The target was the bacterial ribonuclease VapC: MSVLVDTTVWSELFRRTEPNAGIRNGLRLILEQGEALIFGPIRQELLSGIKHPDQCERLRKRLRAFDDLAILTEDYEEAAVMRNKCRSSGIQGSNTDFLICAVAVRLSTPIFTLDQDFELFARVLPIRLYDPSHA

The starting design was a minibinder of 83 residues: SAREKEAQEEIELAKQGPRGDVNALKIYAIIMGIDNQEHVLKFLEIAKKFAPEDPELGKKIKKILKDVFGDLIPEENKEWLNQ

The two are predicted to dock like this:
Amino acid sequence: MSVLVDTTVWSELFRRTEPNAGIRNGLRLILEQGEALIFGPIRQELLSGIKHPDQCERLRKRLRAFDDLAILTEDYEEAAVMRNKCRSSGIQGSNTDFLICAVAVRLSTPIFTLDQDFELFARVLPIRLYDPSHA
Amino acid sequence: SAREKEAQEEIELAKQGPRGDVNALKIYAIIMGIDNQEHVLKFLEIAKKFAPEDPELGKKIKKILKDVFGDLIPEENKEWLNQ
């Protein structure tokens, strides 16, 4: 079982002294039974969001436990199509959000995220969301 | 502490085999949030034991130990990692 884990979930685990227990347990279960997936844009977004250099360096080292997925040309192209589809329906998102959607569809993997915008994306895009409460 | 007990539980899980070792090390790295030389040296010894059983997972474990925890590993303990 592989799950594509977005910035918000990694951030919850690393930046909180007391992370949400459901999120922590959800990611722990994914790591015990399968794989937690990440790629470069997620890694970049996560690290660039940390203002304190010591915290950033600590996360940078720990994230080296995870290799980045390769992103294909067609992932970028499909992410652009997905963004245009969502925009036509009044749904906004970042380029990284739609890369996550495109890669998740290509790999047939659910997305683990705390960003409620992904529920809006799921109304238009053929993505699946990981639910840690049913793990 | 509660975090120390969780770390010891992951070390015990790692002893169950090379797949458990990789998973336990990833959990220790990102979930536990602890920098502890004694824990890392235990993961290193477990990795040495199981790497011959699954060389591809052995490579992954070596990379994680070097890249994530290399600063916690004394130079005298790095011989195997550099092989």

The site lay mostly on the target's helices. It had a hydrophobic patch formed by W10, L13, F14, L27, L31, A65 and F66. On one side were the target's R24, R28 and E32, and on the other a basic stretch of R58, K61, R62 and R64. The binder laid helix 2 across the patch, with helix 1 facing the first group of charges, and a loop and helix 4 facing the second.

All structures and binding outcomes here came from computation, and none was measured in an experiment. Each trial made one mutation in the working design, meaning the best design up to that point.

Trial 1 changed A to L at position 29, in helix 2, where the alanine's backbone formed a hydrogen bond with target R62. Predicted affinity decreased sharply, and the model could not place the binder with confidence. Leucine may have been too bulky for a spot where the main chain ran so close to the target.

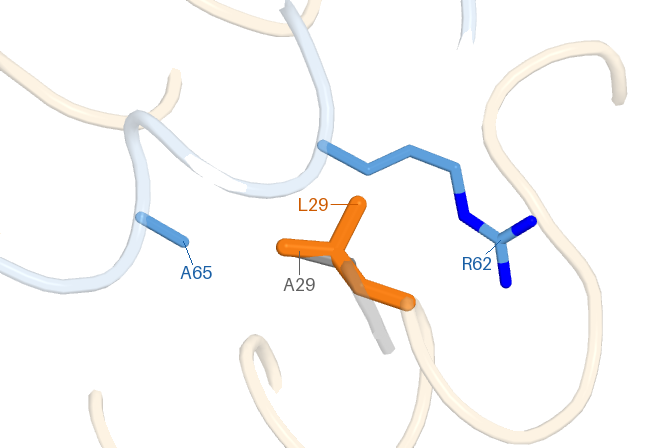
A to L at position 29, with the old side chain in gray, the new one in orange, and target R62 and A65 in blue. Dashes in these pictures mark polar contacts in a single prediction; the description keeps to bonds found in a majority of the models.

Trial 2 changed G to W at position 33, a loop glycine that only grazed target R62. The variant came out far behind in the prediction, with no reliable binding arrangement. Glycine allows backbone angles that other residues resist, so tryptophan may have distorted the loop or simply lacked room.

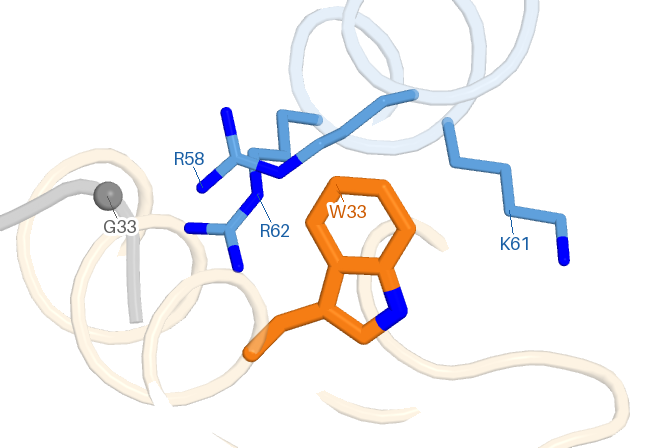
G to W at position 33, overlaid on the earlier design's pose, with target R58, K61 and R62.

Trial 3 changed K to Q at position 26, in helix 2, where the lysine rested against target F66. Predicted affinity increased, and Q26 entered the working design. The glutamine touched target L31, A65 and F66 and formed a hydrogen bond to the backbone of A65, which probably helped anchor the helix. Elsewhere, binder E9 gained a salt bridge with target R28 and binder I31 came against the same arginine, while binder I34 lost its backbone hydrogen bond to target R62.

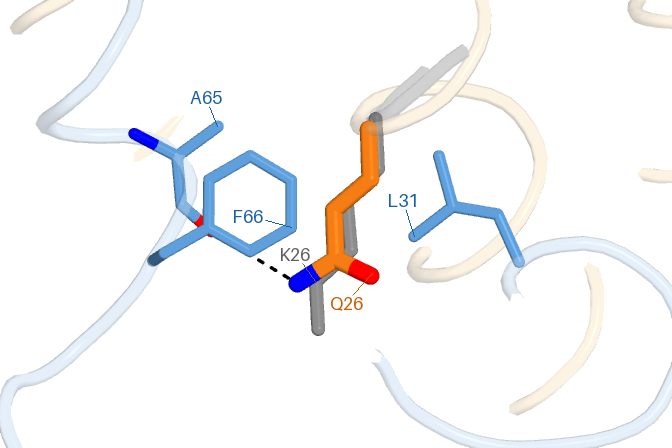
K to Q at position 26, with target L31, A65 and F66.

Trial 4 changed N to F at position 23, in helix 2. In the working design, this asparagine only brushed target L31, E32 and G34. By the model, the variant was much less likely to bind. The ring settled on target L31, but binder I31 lost its own contact there, binder I27 left target E32, and binder E9 lost its salt bridge with target R28. The ring seemed to make its contact at the expense of others.

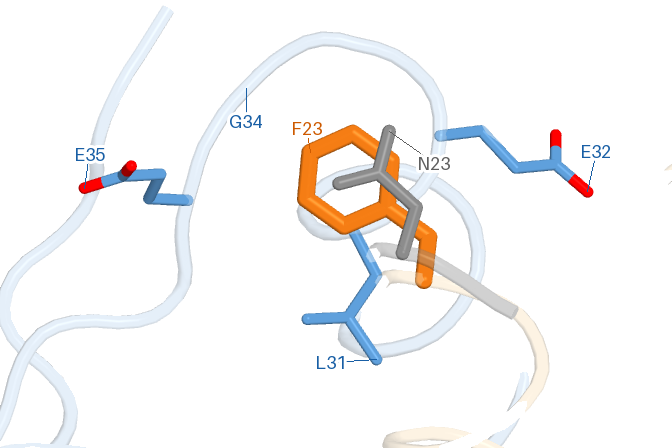
N to F at position 23, with target L31, E32, G34 and E35.

Trial 5 replaced the same lightly engaged asparagine, changing N to W at position 23. Predicted affinity again decreased greatly. Tryptophan lay against target L31 and E32, and binder I30 picked up contacts with target L13 and R62, yet binder E9 and I27 lost the same partners as before. Together, the two aromatic variants suggested that bulk here disturbed the seating of helices 1 and 2.

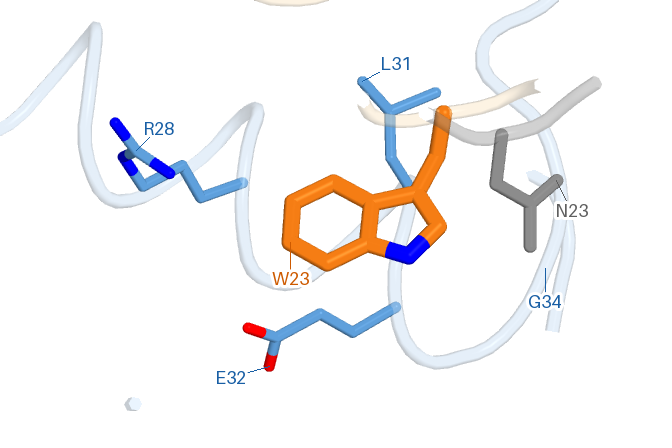
N to W at position 23, with target R28, L31, E32 and G34.

Trial 6 changed I to M at position 64, in helix 4, where the isoleucine sat against target A65. This variant fell far behind in the prediction, and its placement was uncertain. Both side chains are hydrophobic, so the contacts did not readily explain so large a loss. Isoleucine's compact, branched shape may have mattered.

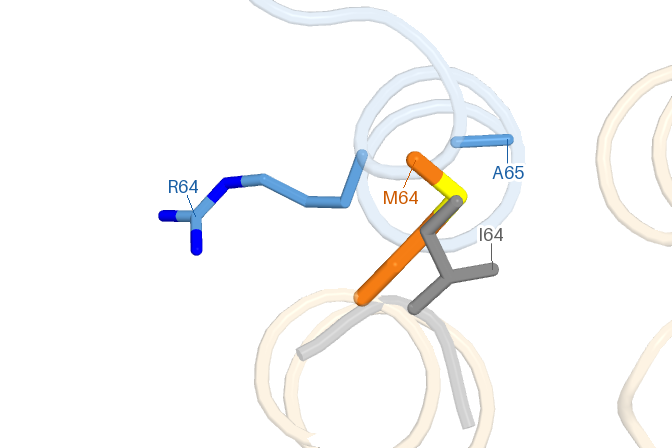
I to M at position 64, with target R64 and A65.

Trial 7 changed Q to R at position 26, replacing the glutamine that touched target L31, A65 and F66 and bonded to the A65 backbone. Predicted affinity was essentially unchanged, and the working design kept Q26. Arginine preserved the hydrogen bond and the contact with F66, suggesting that reaching the target's backbone mattered more than charge.

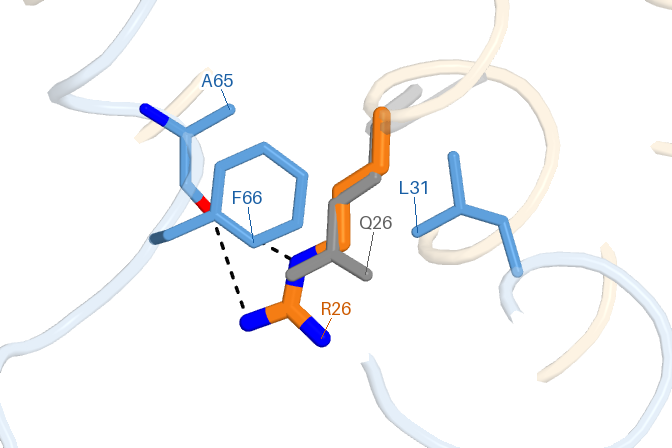
Q to R at position 26, with target L31, A65 and F66.

Trial 8 changed I to K at position 30, in helix 2, where the isoleucine nestled among target W10, F14, R62 and F66. The model rated the variant far less likely to bind and gave no dependable complex. The likely cost was burying a charged amine among aromatic rings, beside an arginine of the same charge.

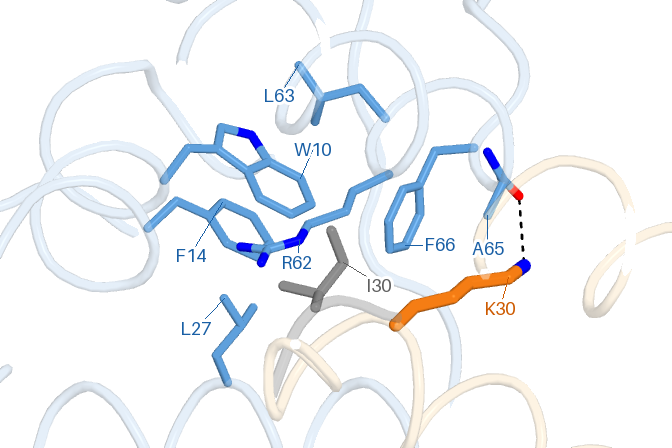
I to K at position 30, with target residues including W10, F14, R62 and F66.

Trial 9 changed A to E at position 29, where the alanine now made only glancing contact with target R62 and A65. Predicted affinity decreased steeply, leaving the binder's position unresolved. Although glutamate can pair with arginine, it fared as poorly as leucine had, which pointed to limited space as the shared problem.

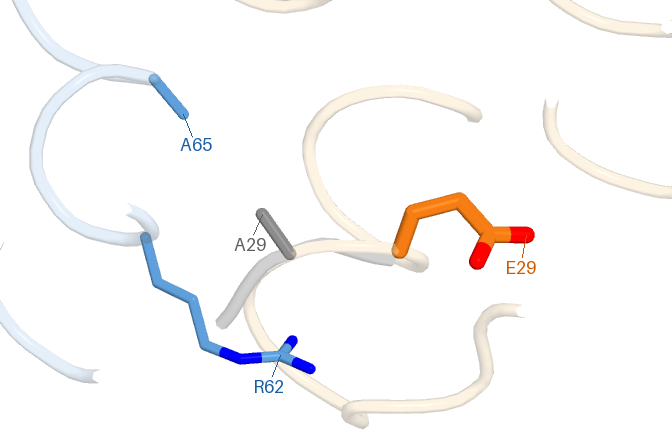
A to E at position 29, overlaid on the earlier design's pose, with target R62 and A65.

Trial 10 changed I to L at position 31, in helix 2. The isoleucine contacted target R24, L27, R28 and L31, with a hydrogen bond from its backbone to R24. The two designs came out about level in the prediction, so isoleucine stayed. Leucine kept that bond and touched target L13, R24 and R28, while binder G33 lost a backbone hydrogen bond to target R58. This part of the patch apparently accepted either aliphatic shape.

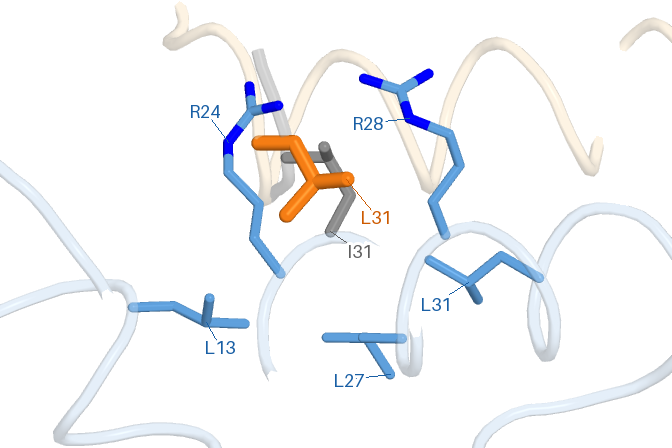
I to L at position 31, with target L13, R24, L27, R28 and L31.

Trial 11 changed I to E at position 64, the helix 4 residue resting on target A65. The variant was much less likely to bind, by the model, and no trustworthy interface emerged. Alanine's methyl group offers a carboxylate nothing to pair with. Taken with the methionine result, this suggested a need for both nonpolar character and a particular shape.

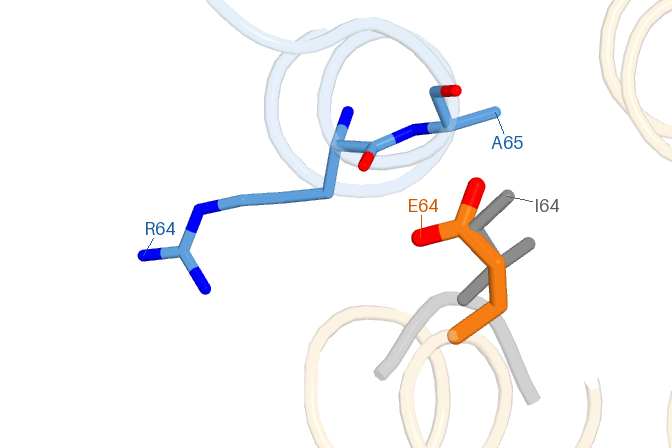
I to E at position 64, with target R64 and A65.

Trial 12 changed E to I at position 10, in helix 1. The glutamate formed a salt bridge with target R28 and also lay near the negatively charged target E32. The variant came out ahead in the prediction, and I10 joined Q26 in the working design. Isoleucine made only faint contact with R28, while binder E6 now leaned against that arginine. Binder I31 lost contact with target L31, and binder G33 its hydrogen bond to target R58. Relief of the repulsion from E32 plausibly outweighed these losses, especially as binder E6 and E9 still paired with R28.

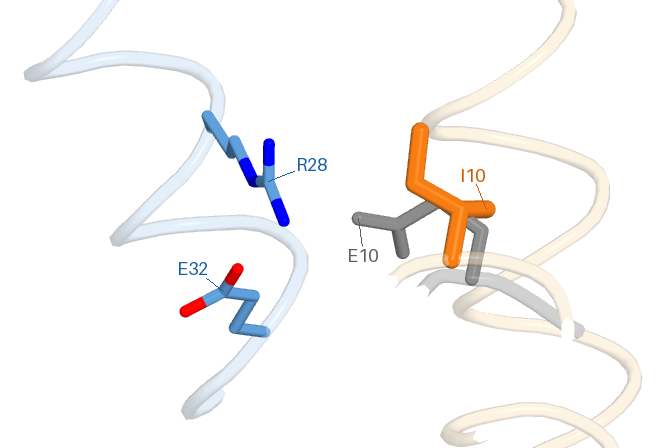
E to I at position 10, with target R28 and E32.

Trial 13 changed Q to M at position 26, where the glutamine lay against target A65 and F66 and bonded to the A65 backbone. A large decrease in predicted affinity followed. Methionine found no consistent partner, the binder shifted, and its E6 and E9 lost their salt bridges with target R28, although binder A24 and I27 made new contacts. Methionine's side chain cannot donate a hydrogen bond, so the helix had probably lost an anchor.

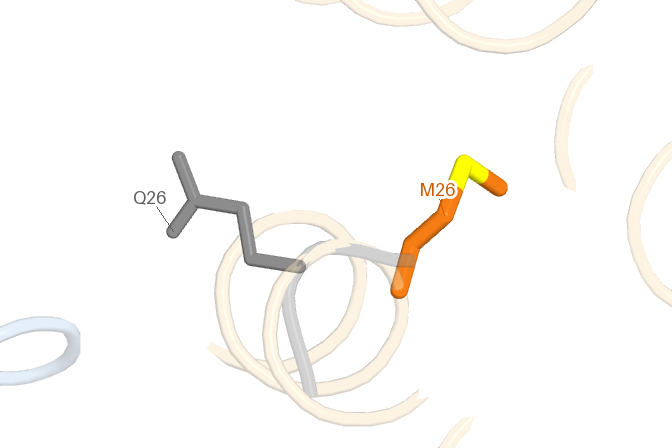
Q to M at position 26, with the old binder overlaid on the new pose and no target residue near enough to draw.

Trial 14 changed Q to F at position 26, again replacing the glutamine beside target A65 and F66. The prediction put this variant far behind and could not settle where it bound. A ring might in principle stack on F66, but phenylalanine also lacks a side-chain donor, consistent with a need for the hydrogen bond.

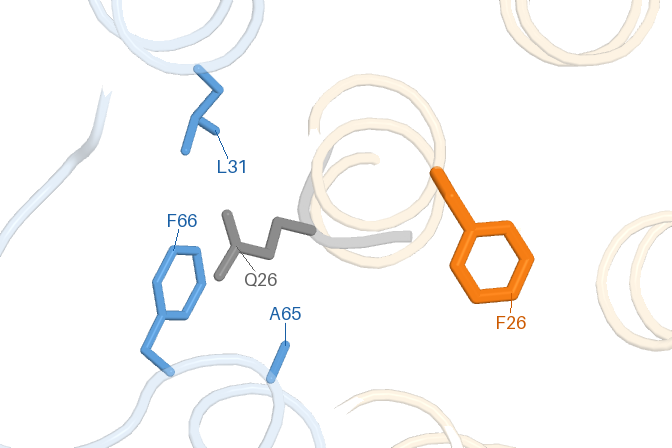
Q to F at position 26, overlaid on the earlier design's pose, with target L31, A65 and F66.

Trial 15 changed Q to R at position 26, now with binder I10 present and the glutamine still engaging target A65 and F66. Predicted affinity held about steady, and Q26 was retained. Arginine kept both contacts and the bond to the A65 backbone. Binder I30 and I34 gained contacts with target R62, while some with target R24 and R28 were lost. Once more, a donor that reached the backbone appeared sufficient.

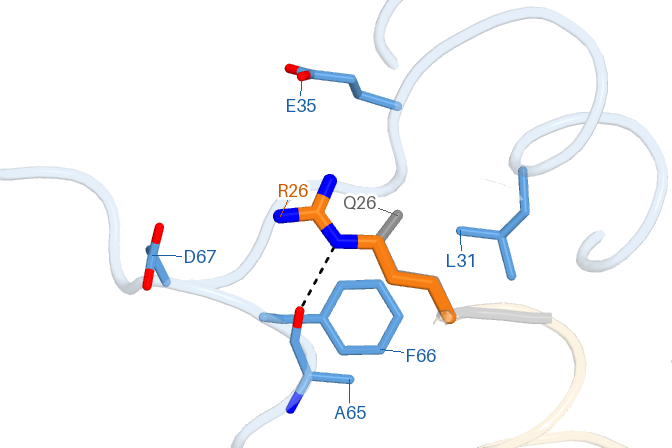
Q to R at position 26, with target L31, E35, A65, F66 and D67.

Trial 16 changed D to V at position 35, a loop aspartate that formed a salt bridge with target R62. Binding became far less likely, by the model, which offered no convincing complex. Valine removed a negative charge facing the target's basic stretch, and its branching may also have altered the loop.

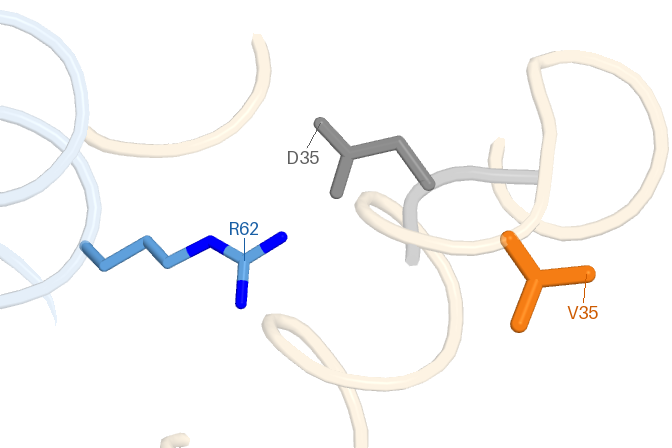
D to V at position 35, overlaid on the earlier design's pose, with target R62.

Trial 17 changed D to K at position 67, in the binder's helix 4, where the aspartate lay against target R64 in a salt bridge. Predicted affinity decreased markedly, and the binding geometry became uncertain. The reversal presumably turned attraction into repulsion along a strongly positive surface.

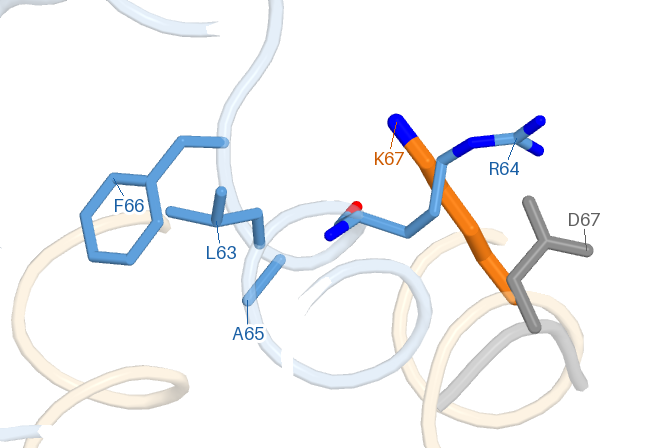
D to K at position 67, overlaid on the earlier design's pose, with target L63, R64, A65 and F66.

Trial 18 changed E to R at position 6, in helix 1, where the glutamate paired with both target R24 and R28. The variant came out far behind in the prediction and could not be placed reliably. The probable cause was the exchange of those salt bridges for a positive charge facing the target's arginines.

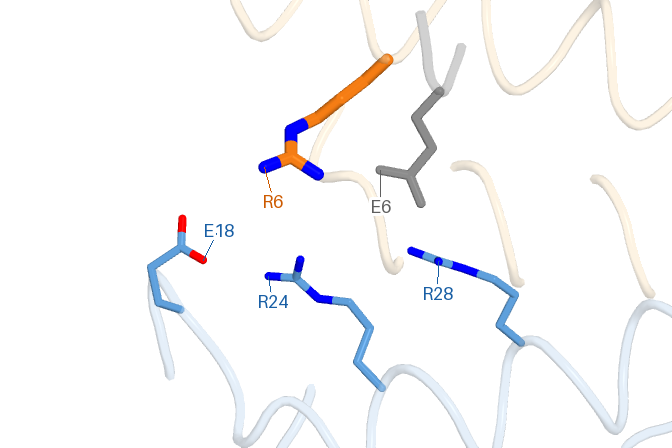
E to R at position 6, with target E18, R24 and R28.

Trial 19 changed I to T at position 27, in helix 2, where the isoleucine touched target R28, L31 and E32. Predicted affinity increased, and T27 was carried into the working design. Threonine stayed against L31 and E32 and added hydrogen bonds to their backbone. Its hydroxyl likely satisfied carbonyls exposed near the end of that target helix. Binder I10, N23 and I30 also settled against target R28, E32 and L31, respectively, while binder D35 lost its salt bridge with target R62.

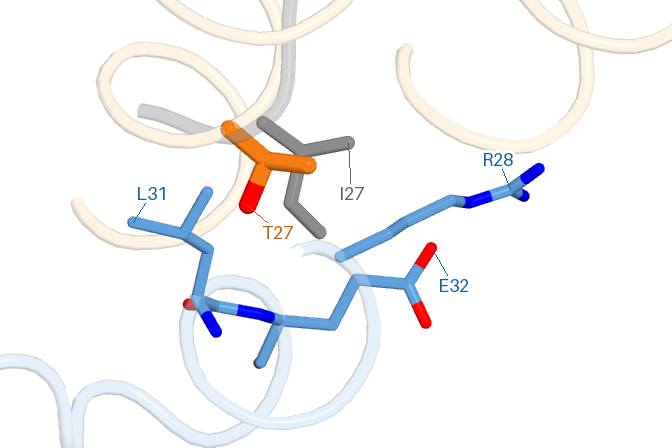
I to T at position 27, with target R28, L31 and E32.

The best design overall combined K to Q at position 26, E to I at position 10 and I to T at position 27. It came out far ahead of the start in the prediction, with a confidently modelled interface.

Its sequence was: SAREKEAQEIIELAKQGPRGDVNALQTYAIIMGIDNQEHVLKFLEIAKKFAPEDPELGKKIKKILKDVFGDLIPEENKEWLNQ

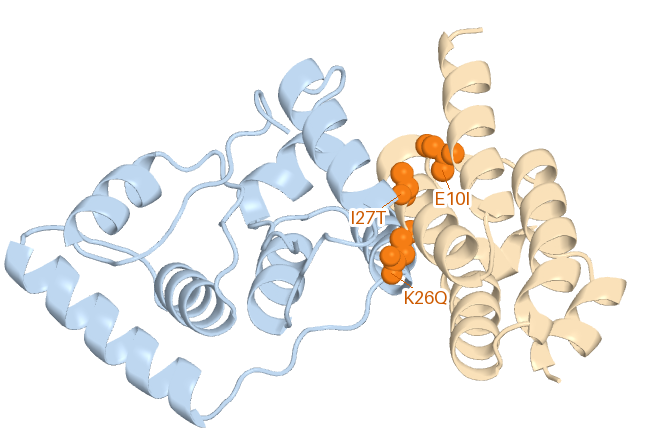
The whole final complex, with the target in pale blue, the binder in pale orange, and side chains that differ from the start as orange spheres.

The predictions favored a hydrophobic center with hydrogen bonds to the target's backbone beside it. Binder I30 covered target W10, F14, L31 and F66, and position 31 accepted isoleucine or leucine. Position 26 did best with glutamine or arginine reaching the backbone of target A65, and position 27 with threonine reaching that of target L31 and E32. On helix 4, binder I64 and V68 covered target A65.

Around that center, the model preferred acidic residues facing the target's basic ones. In the final complex, binder E6 paired with target R24 and R28, binder E9 with R28, binder D35 with R58, and binder D71 with K61. Position 10, close to target E32, was the exception and did better as isoleucine. The predictions argued against larger side chains at binder positions 23, 29 and 33, nonpolar ones at 26 and 35, positive charge at 6, 30 and 67, and methionine or glutamate at 64.